# Reading a nanobody interface with a YdhR family protein

The target, a YdhR family protein from Mycobacteriales: MHAQLITYKPAGIDNDRYAAEFIEPFTEYFAGLDTLVTKVWFGSPDTPVHGGFYVWQNKEAMDAFMSSDAAKDIMSREYITELTSQDWPVNVPSSIRSRGLSEANAV

The starting nanobody: QVQLQESGGGLVQAGGSLRLSCAASGSIDRINLAGWYRQAPGKQREFVAISIDGVARYAGSVKGRFTISRDNAKNTVYLQMNSLEPEDTAVYYCNVYANGSPYWGQGTQVTVSA

Predicted complex (target, then binder):
């Protein structure tokens, strides 16, 4: 398993259009993405930094996403600014013990 | 450089069906992502469907009733809308990611009468 933190600052788009044009469609995209173990979305309308914490099945799954048409579309959006990505291997036993992962997701 | 034209909207009774088309013209290498959005009068634009990376995703309110598809030979994106309800009444917009850029259509009206 491989973990990823993506952050960005939405700018130049109102909250309703951001929800309709970005949050909702990509929520459905990631919800059906079989190589994604979990994603915690973060940010609220009154916070400047948004993003997600991802756990991928492996680093190859993360790399495939980062080169996908979905990632290219996200990065092409004028209102997605200051995007950063950091990634690390997952400590699976410790993550299960502290309820960051379920045993079903660790298979 | 890319222009989108929606068509296939109109008036239909509840329970009926419509098929929307979005024809892309101009210098197009390929359509990588395609989507449909809608906006009812006095409401915010909302997500309906996307086709990306060879898979389709839908808003919860339209799952099982709507199907997004493509004809790459015609550079055309479709939305098949079945079991239409009055709350589906809106202007429908297509969106594509092509040639490294996002593009939007001008919209087509769908009106569903009770």

The site is largely helical and acidic. At one end, the binder's framework meets target Asp16, Glu21 and Glu24. The binder's CDR2 loop covers target Pro25, Glu28, Tyr29 and Ala70, while CDR1 and CDR3 face target Asp69 and Asp73. Numbering runs sequentially along each chain and follows no antibody scheme.

All structures and binding effects here are computed predictions, not laboratory measurements. Each mutant is made from and compared with the incumbent, the best design so far.

## 1. N32S and Y97A

Does the N32S/Y97A mutant bind less or more avidly than the incumbent?

Prediction: About equally avidly, so the starting design stays. Binder Ser32 sits more closely against target Asp69 than asparagine does, but Ala97 gives up most of tyrosine's contact with target Asp73. Other losses include binder Lys63's salt bridge to target Glu28. Gains and losses may cancel.

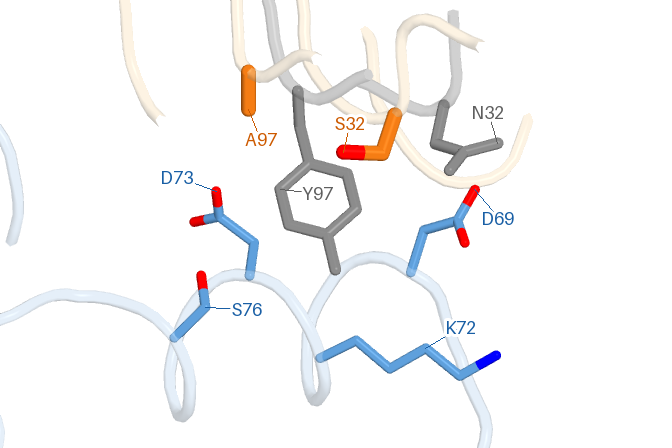
N32S and Y97A, with old side chains gray, new ones orange, and target Asp69, Lys72, Asp73 and Ser76 blue. Each close-up shows one of several predicted models, with close polar atoms joined by dashes; the text goes by what most predictions agree on, which may be fewer bonds.

## 2. L33R and S101R

Is L33R/S101R better, worse or the same for binding?

Prediction: Worse, and the pair is dropped. In the incumbent, binder Leu33 rests against target Asp73, while binder Ser101 has no steady partner. Arginines might seem suited to an acidic surface, but the mutant cannot be placed reliably, so contacts offer no explanation.

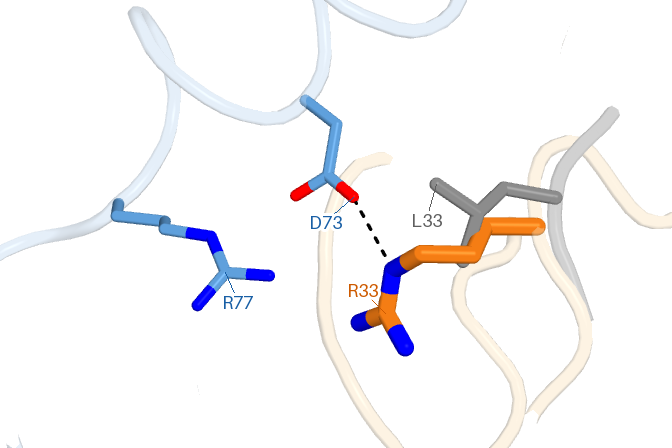
L33R beside target Asp73 and Arg77.

## 3. Y58L

Is Y58L expected to bind more strongly?

Prediction: No, more weakly, so tyrosine stays. Binder Tyr58, in CDR2, only brushes target Glu28, yet leucine leaves the binding mode uncertain. Perhaps the ring supports the nanobody's own structure.

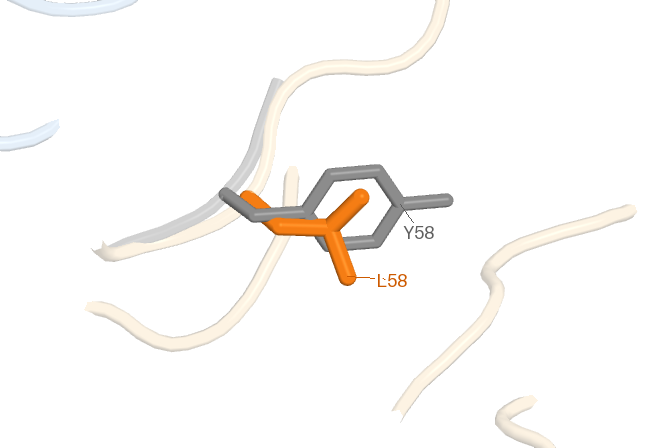
Y58L, with no target residue near enough to draw.

## 4. S101R

How would you summarise the consequence of S101R alone?

Prediction: Essentially unaltered binding, and the incumbent stands. Where serine has no steady contact, the new CDR3 arginine just grazes target Glu78. Opposite charges probably offer little when they meet so loosely.

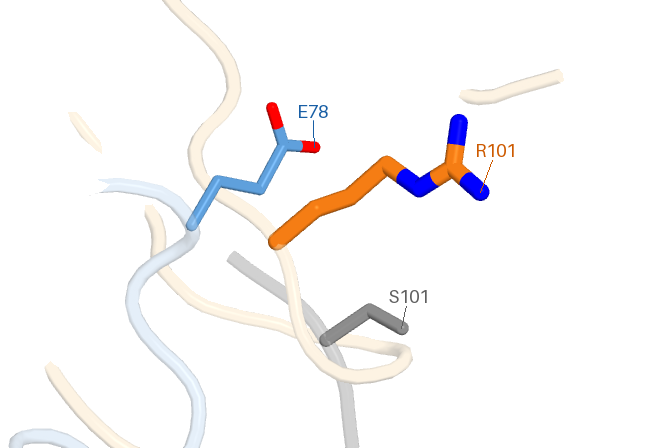
S101R beside target Glu78.

## 5. L33R, I52L and V55I

What happens to binding with L33R, I52L and V55I together?

Prediction: It likely goes up, and this mutant becomes the incumbent. Binder Arg33 keeps leucine's contact with target Asp73 and adds a salt bridge to it, despite the positive charge of target Arg77 nearby. Binder Leu52 retains isoleucine's partners, target Tyr29, Asp69 and Ala70, and also reaches target Phe26.

Binder Ile55, one carbon larger than the unengaged valine, now lies against target Tyr29, Gly32 and Leu33. Meanwhile, the salt bridge to target Glu28 passes from binder Lys63 to binder Arg57. Charge pairing and fuller hydrophobic packing plausibly both help, but no single mutation can take the credit.

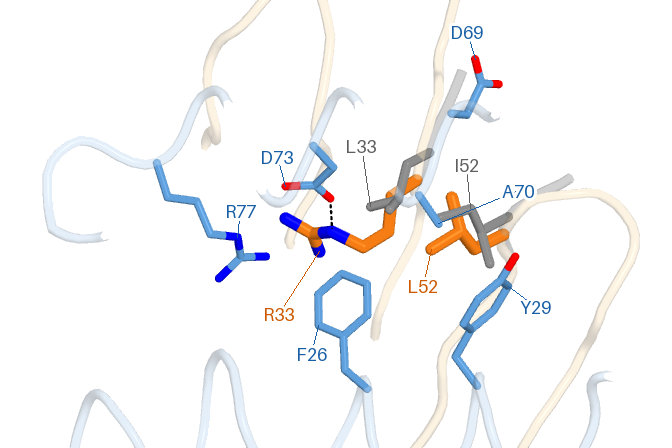
I52L and L33R among target Phe26, Tyr29, Asp69, Ala70, Asp73 and Arg77.

## 6. R33K

Is R33K likely to harm binding?

Prediction: Yes, severely, so arginine stays. Binder Arg33 pairs with target Asp73, and although lysine keeps the charge, no dependable complex emerges. Arginine's longer reach and broad guanidinium group may be what matters.

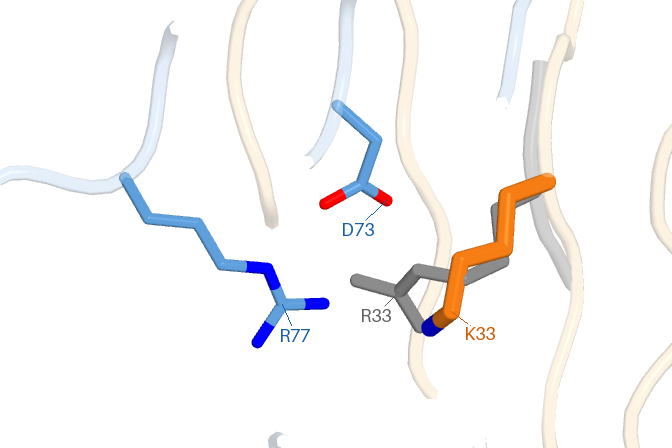
R33K beside target Asp73 and Arg77.

## 7. Y97I

Would you expect Y97I to bind less or more avidly?

Prediction: Far less avidly, and it is dropped. Binder Tyr97 lies against target Asp73 and Ser76, hydrogen bonding to the latter. With isoleucine, the nanobody's placement is uncertain. A side chain that branches next to the backbone may fit poorly here.

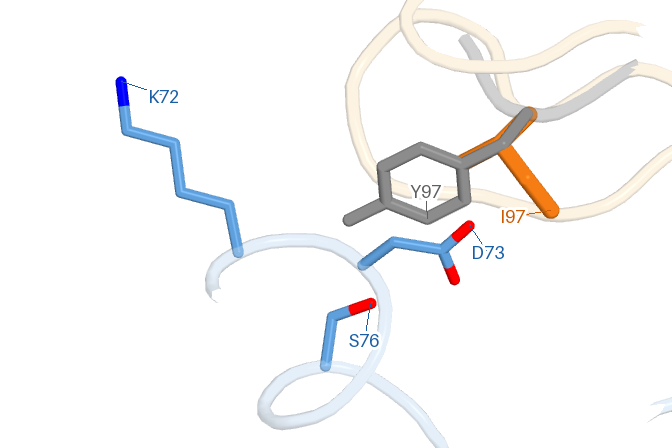
Y97I overlaid on the incumbent's pose, near target Lys72, Asp73 and Ser76.

## 8. I50S and L52G

Is I50S/L52G better, worse or the same as the incumbent?

Prediction: Far worse, and neither mutation is kept. Binder Ile50 covers target Pro25, and binder Leu52 meets the rings of target Phe26 and Tyr29. Serine and glycine remove much of that nonpolar surface, which may explain why no convincing complex forms.

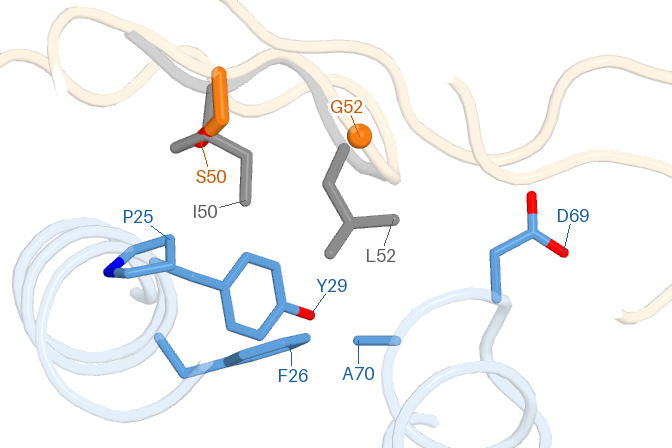
I50S and L52G overlaid on the incumbent's pose, near target Pro25, Phe26 and Tyr29.

## 9. R57Y

Does R57Y bind more strongly?

Prediction: No, far more weakly, so arginine remains. Binder Arg57 forms a salt bridge with target Glu28 and hydrogen bonds to its backbone. The mutant has no reliable orientation, possibly because tyrosine cannot replace the charge pairing.

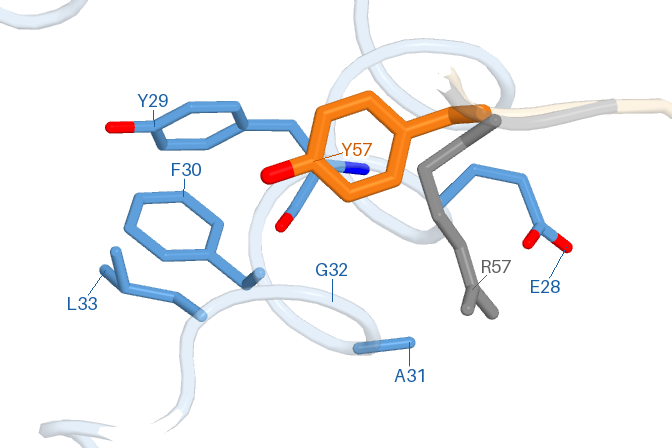
R57Y overlaid on the incumbent's pose, along target Glu28 to Leu33.

## 10. I55P

In brief, what does I55P do to binding?

Prediction: It greatly reduces it, and isoleucine stays. Binder Ile55 nestles against target Tyr29, Gly32 and Leu33, whereas the mutant has no clear fit. Proline is shorter and constrains the backbone, so it may distort CDR2.

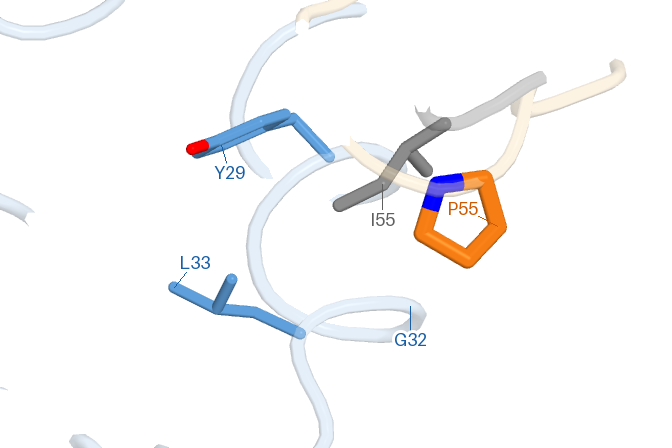
I55P overlaid on the incumbent's pose, near target Tyr29, Gly32 and Leu33.

## 11. D53N, I55L and G100R

What happens to binding with D53N, I55L and G100R?

Prediction: It likely falls sharply, and all are dropped. Binder Asp53 hydrogen bonds to target Tyr29 and the backbone of target Asp69 and Ala70. Binder Ile55 also touches that tyrosine, and binder Gly100 skims target Ser76. Altered hydrogen bonding, branching or bulk could each account for the mutant's uncertain placement.

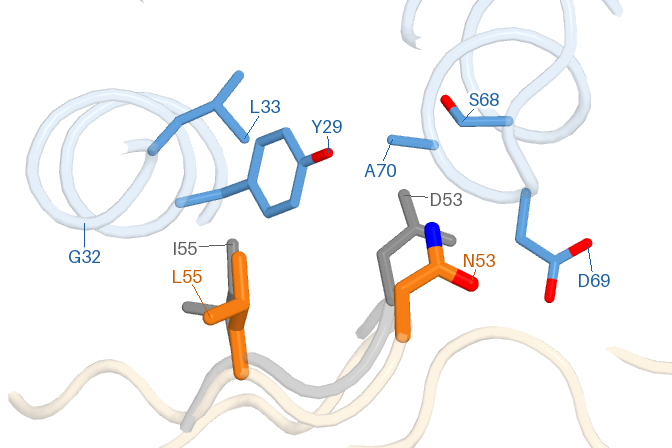
D53N and I55L overlaid on the incumbent's pose, near target Tyr29, Gly32, Asp69 and Ala70.

## 12. N32Y, L52G and Y97K

Is N32Y/L52G/Y97K likely to be harmful?

Prediction: Yes, very, and the incumbent stands. The mutations replace binder Asn32 and Tyr97, which hydrogen bond to target Asp69 and Ser76 respectively, and remove the side chain of binder Leu52. No trustworthy arrangement results, and the causes cannot be separated.

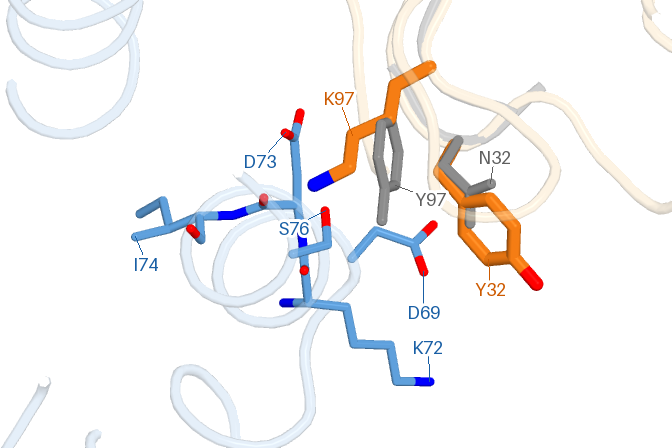
N32Y and Y97K overlaid on the incumbent's pose, near target Asp69, Asp73 and Ser76.

## 13. N32F

Does N32F bind less or more avidly?

Prediction: Far less avidly, so it is discarded. Phenylalanine cannot reproduce binder Asn32's hydrogen bond to target Asp69, and the complex becomes poorly defined. A large nonpolar ring may simply crowd this polar spot.

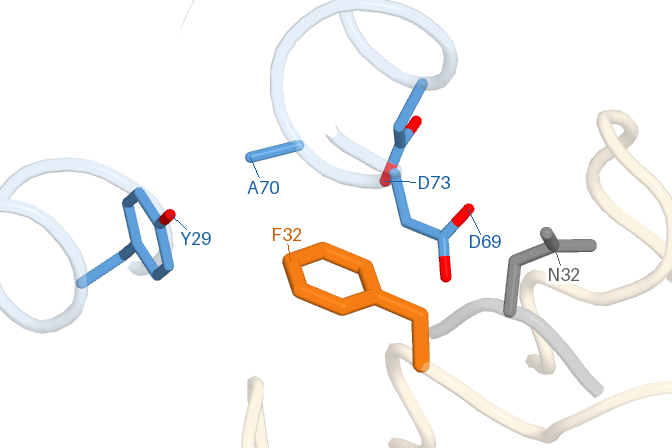
N32F among target Tyr29, Asp69, Ala70 and Asp73.

## 14. L52Y, R57H and Y97E

Is L52Y/R57H/Y97E better, worse or the same?

Prediction: Far worse, and nothing carries forward. Without a reliable structure, we can only list suspects. Tyrosine may overfill binder Leu52's space, histidine probably loses binder Arg57's salt bridge, and glutamate brings negative charge toward target Asp73.

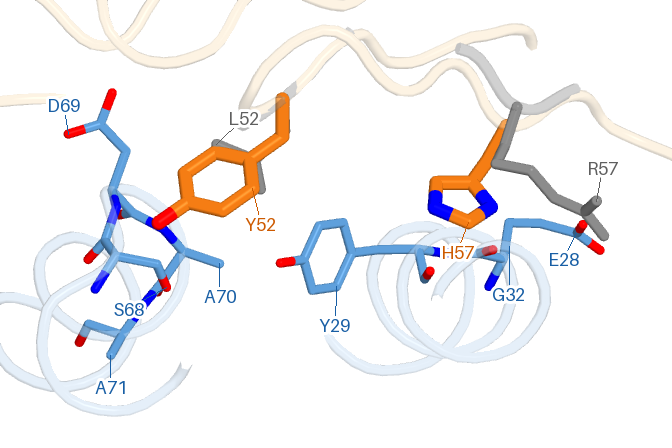
L52Y and R57H overlaid on the incumbent's pose, near target Glu28, Tyr29, Asp69 and Ala70.

## 15. L52F and I55R

Should L52F/I55R bind more strongly?

Prediction: No, it appears far weaker and is dropped. Binder Leu52 and Ile55 both fit against target Tyr29, but the mutant finds no settled position. This patch may prefer medium aliphatic side chains to a ring or a charge.

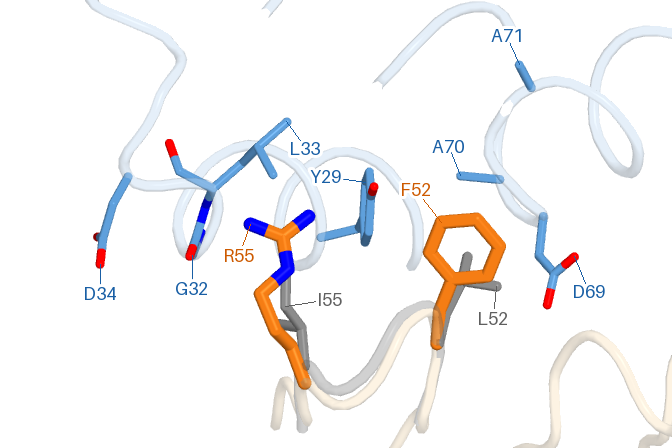
L52F and I55R overlaid on the incumbent's pose, near target Tyr29, Gly32, Leu33 and Ala70.

## 16. R33S, D53S and G100E

How would you sum up R33S/D53S/G100E?

Prediction: Greatly reduced binding, so the incumbent stays. Serines cannot supply binder Arg33's salt bridge and may fall short of binder Asp53's hydrogen bonds, while glutamate adds acid near an acidic site. Any of these could explain the lack of a credible complex.

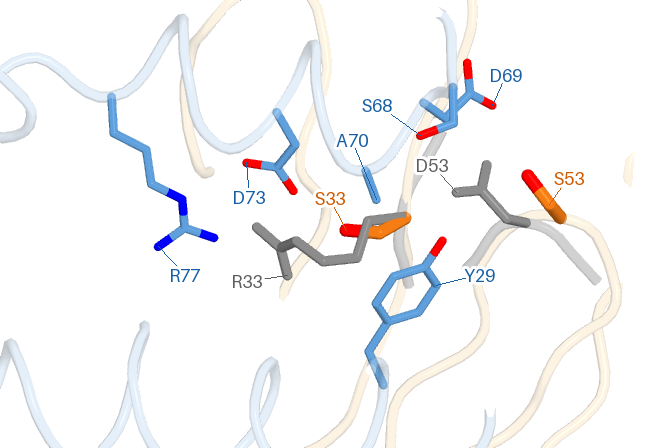
R33S and D53S overlaid on the incumbent's pose, near target Tyr29, Asp69, Asp73 and Arg77.

## 17. N32S and Y97F

What happens to binding with N32S and Y97F?

Prediction: It likely rises sharply, and both mutations carry forward. Binder Ser32 still touches target Asp69, and binder Phe97 still lies against target Asp73 and Ser76, but both positions lose their hydrogen bonds. The contacts do not explain the gain or assign it to either mutation. Hydrogen bonds do not always repay the cost of taking polar groups out of water, which may apply here.

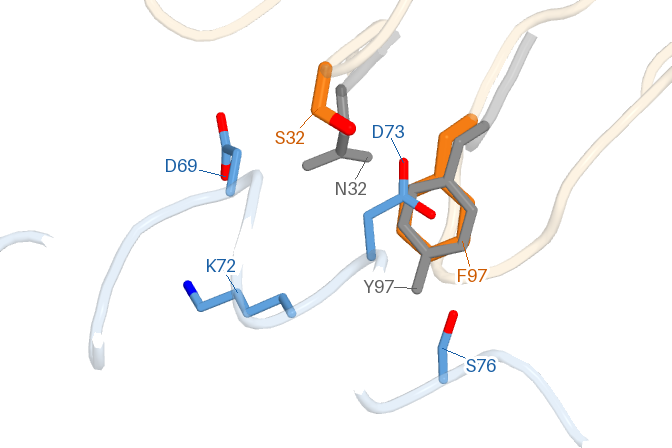
N32S and Y97F beside target Asp69, Lys72, Asp73 and Ser76.

## 18. F97A

Is F97A likely to harm binding?

Prediction: No, it is likely beneficial, and it is kept. Binder Ala97 loses the ring's contact with target Ser76 and only grazes target Asp73. However, binder Tyr37 gains contact with target Glu21, and binder Asp53 settles against target Asp69, regaining a hydrogen bond to its backbone. Less bulk may let the whole nanobody seat better.

Notice that binder Ser32 and Ala97 make little predicted difference in mutant 1. Their value seems to depend on the mutations introduced in mutant 5.

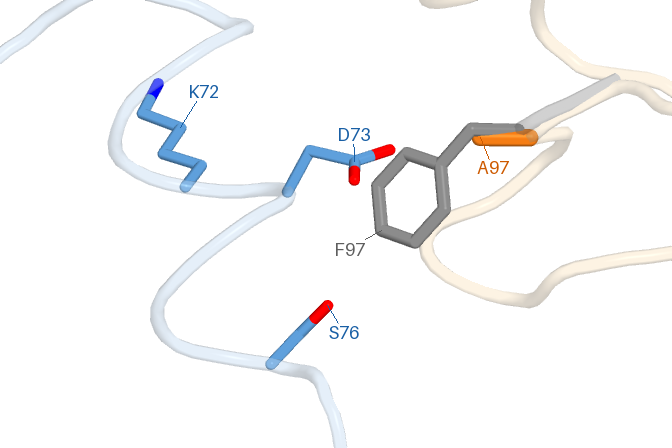
F97A beside target Lys72, Asp73 and Ser76.

## What the target wants

The best design is mutant 18: QVQLQESGGGLVQAGGSLRLSCAASGSIDRISRAGWYRQAPGKQREFVAISLDGIARYAGSVKGRFTISRDNAKNTVYLQMNSLEPEDTAVYYCNVAANGSPYWGQGTQVTVSA

It carries N32S, L33R, I52L, V55I and Y97A, has a confidently modelled interface, and is predicted to bind far better than the start.

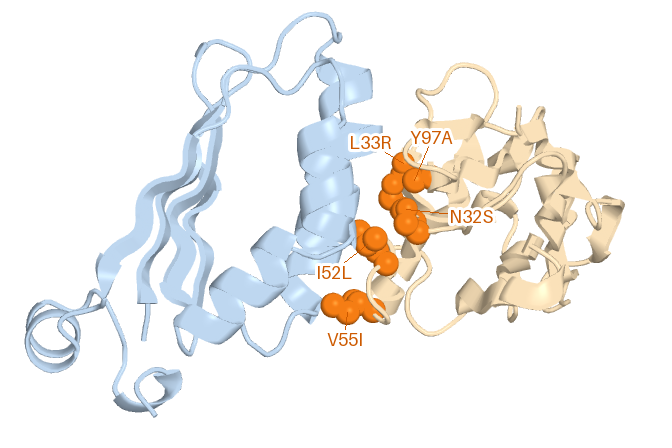
The whole final complex, with the target pale blue, the binder pale orange and side chains that differ from the start as orange spheres.

The predictions favor an aliphatic centre, with binder Ile50, Leu52 and Ile55 covering target Pro25, Phe26, Tyr29 and Leu33. Around it, they favor binder Arg33 and Arg57 paired with target Asp73 and Glu28. Binder Asp53 supplies hydrogen bonds, though it is never tested alone, and binder Tyr58 is preferred to leucine. Binder Arg30, Tyr37, Gln44, Phe47 and Trp104 complete the modelled interface but go untested.

With that core in place, the predictions favor small side chains at binder positions 32 and 97, namely serine and alanine. They disfavor aromatics at 32, lysine at 33, proline at 55, tyrosine at 57 and isoleucine at 97, along with combinations that strip or enlarge the aliphatic centre.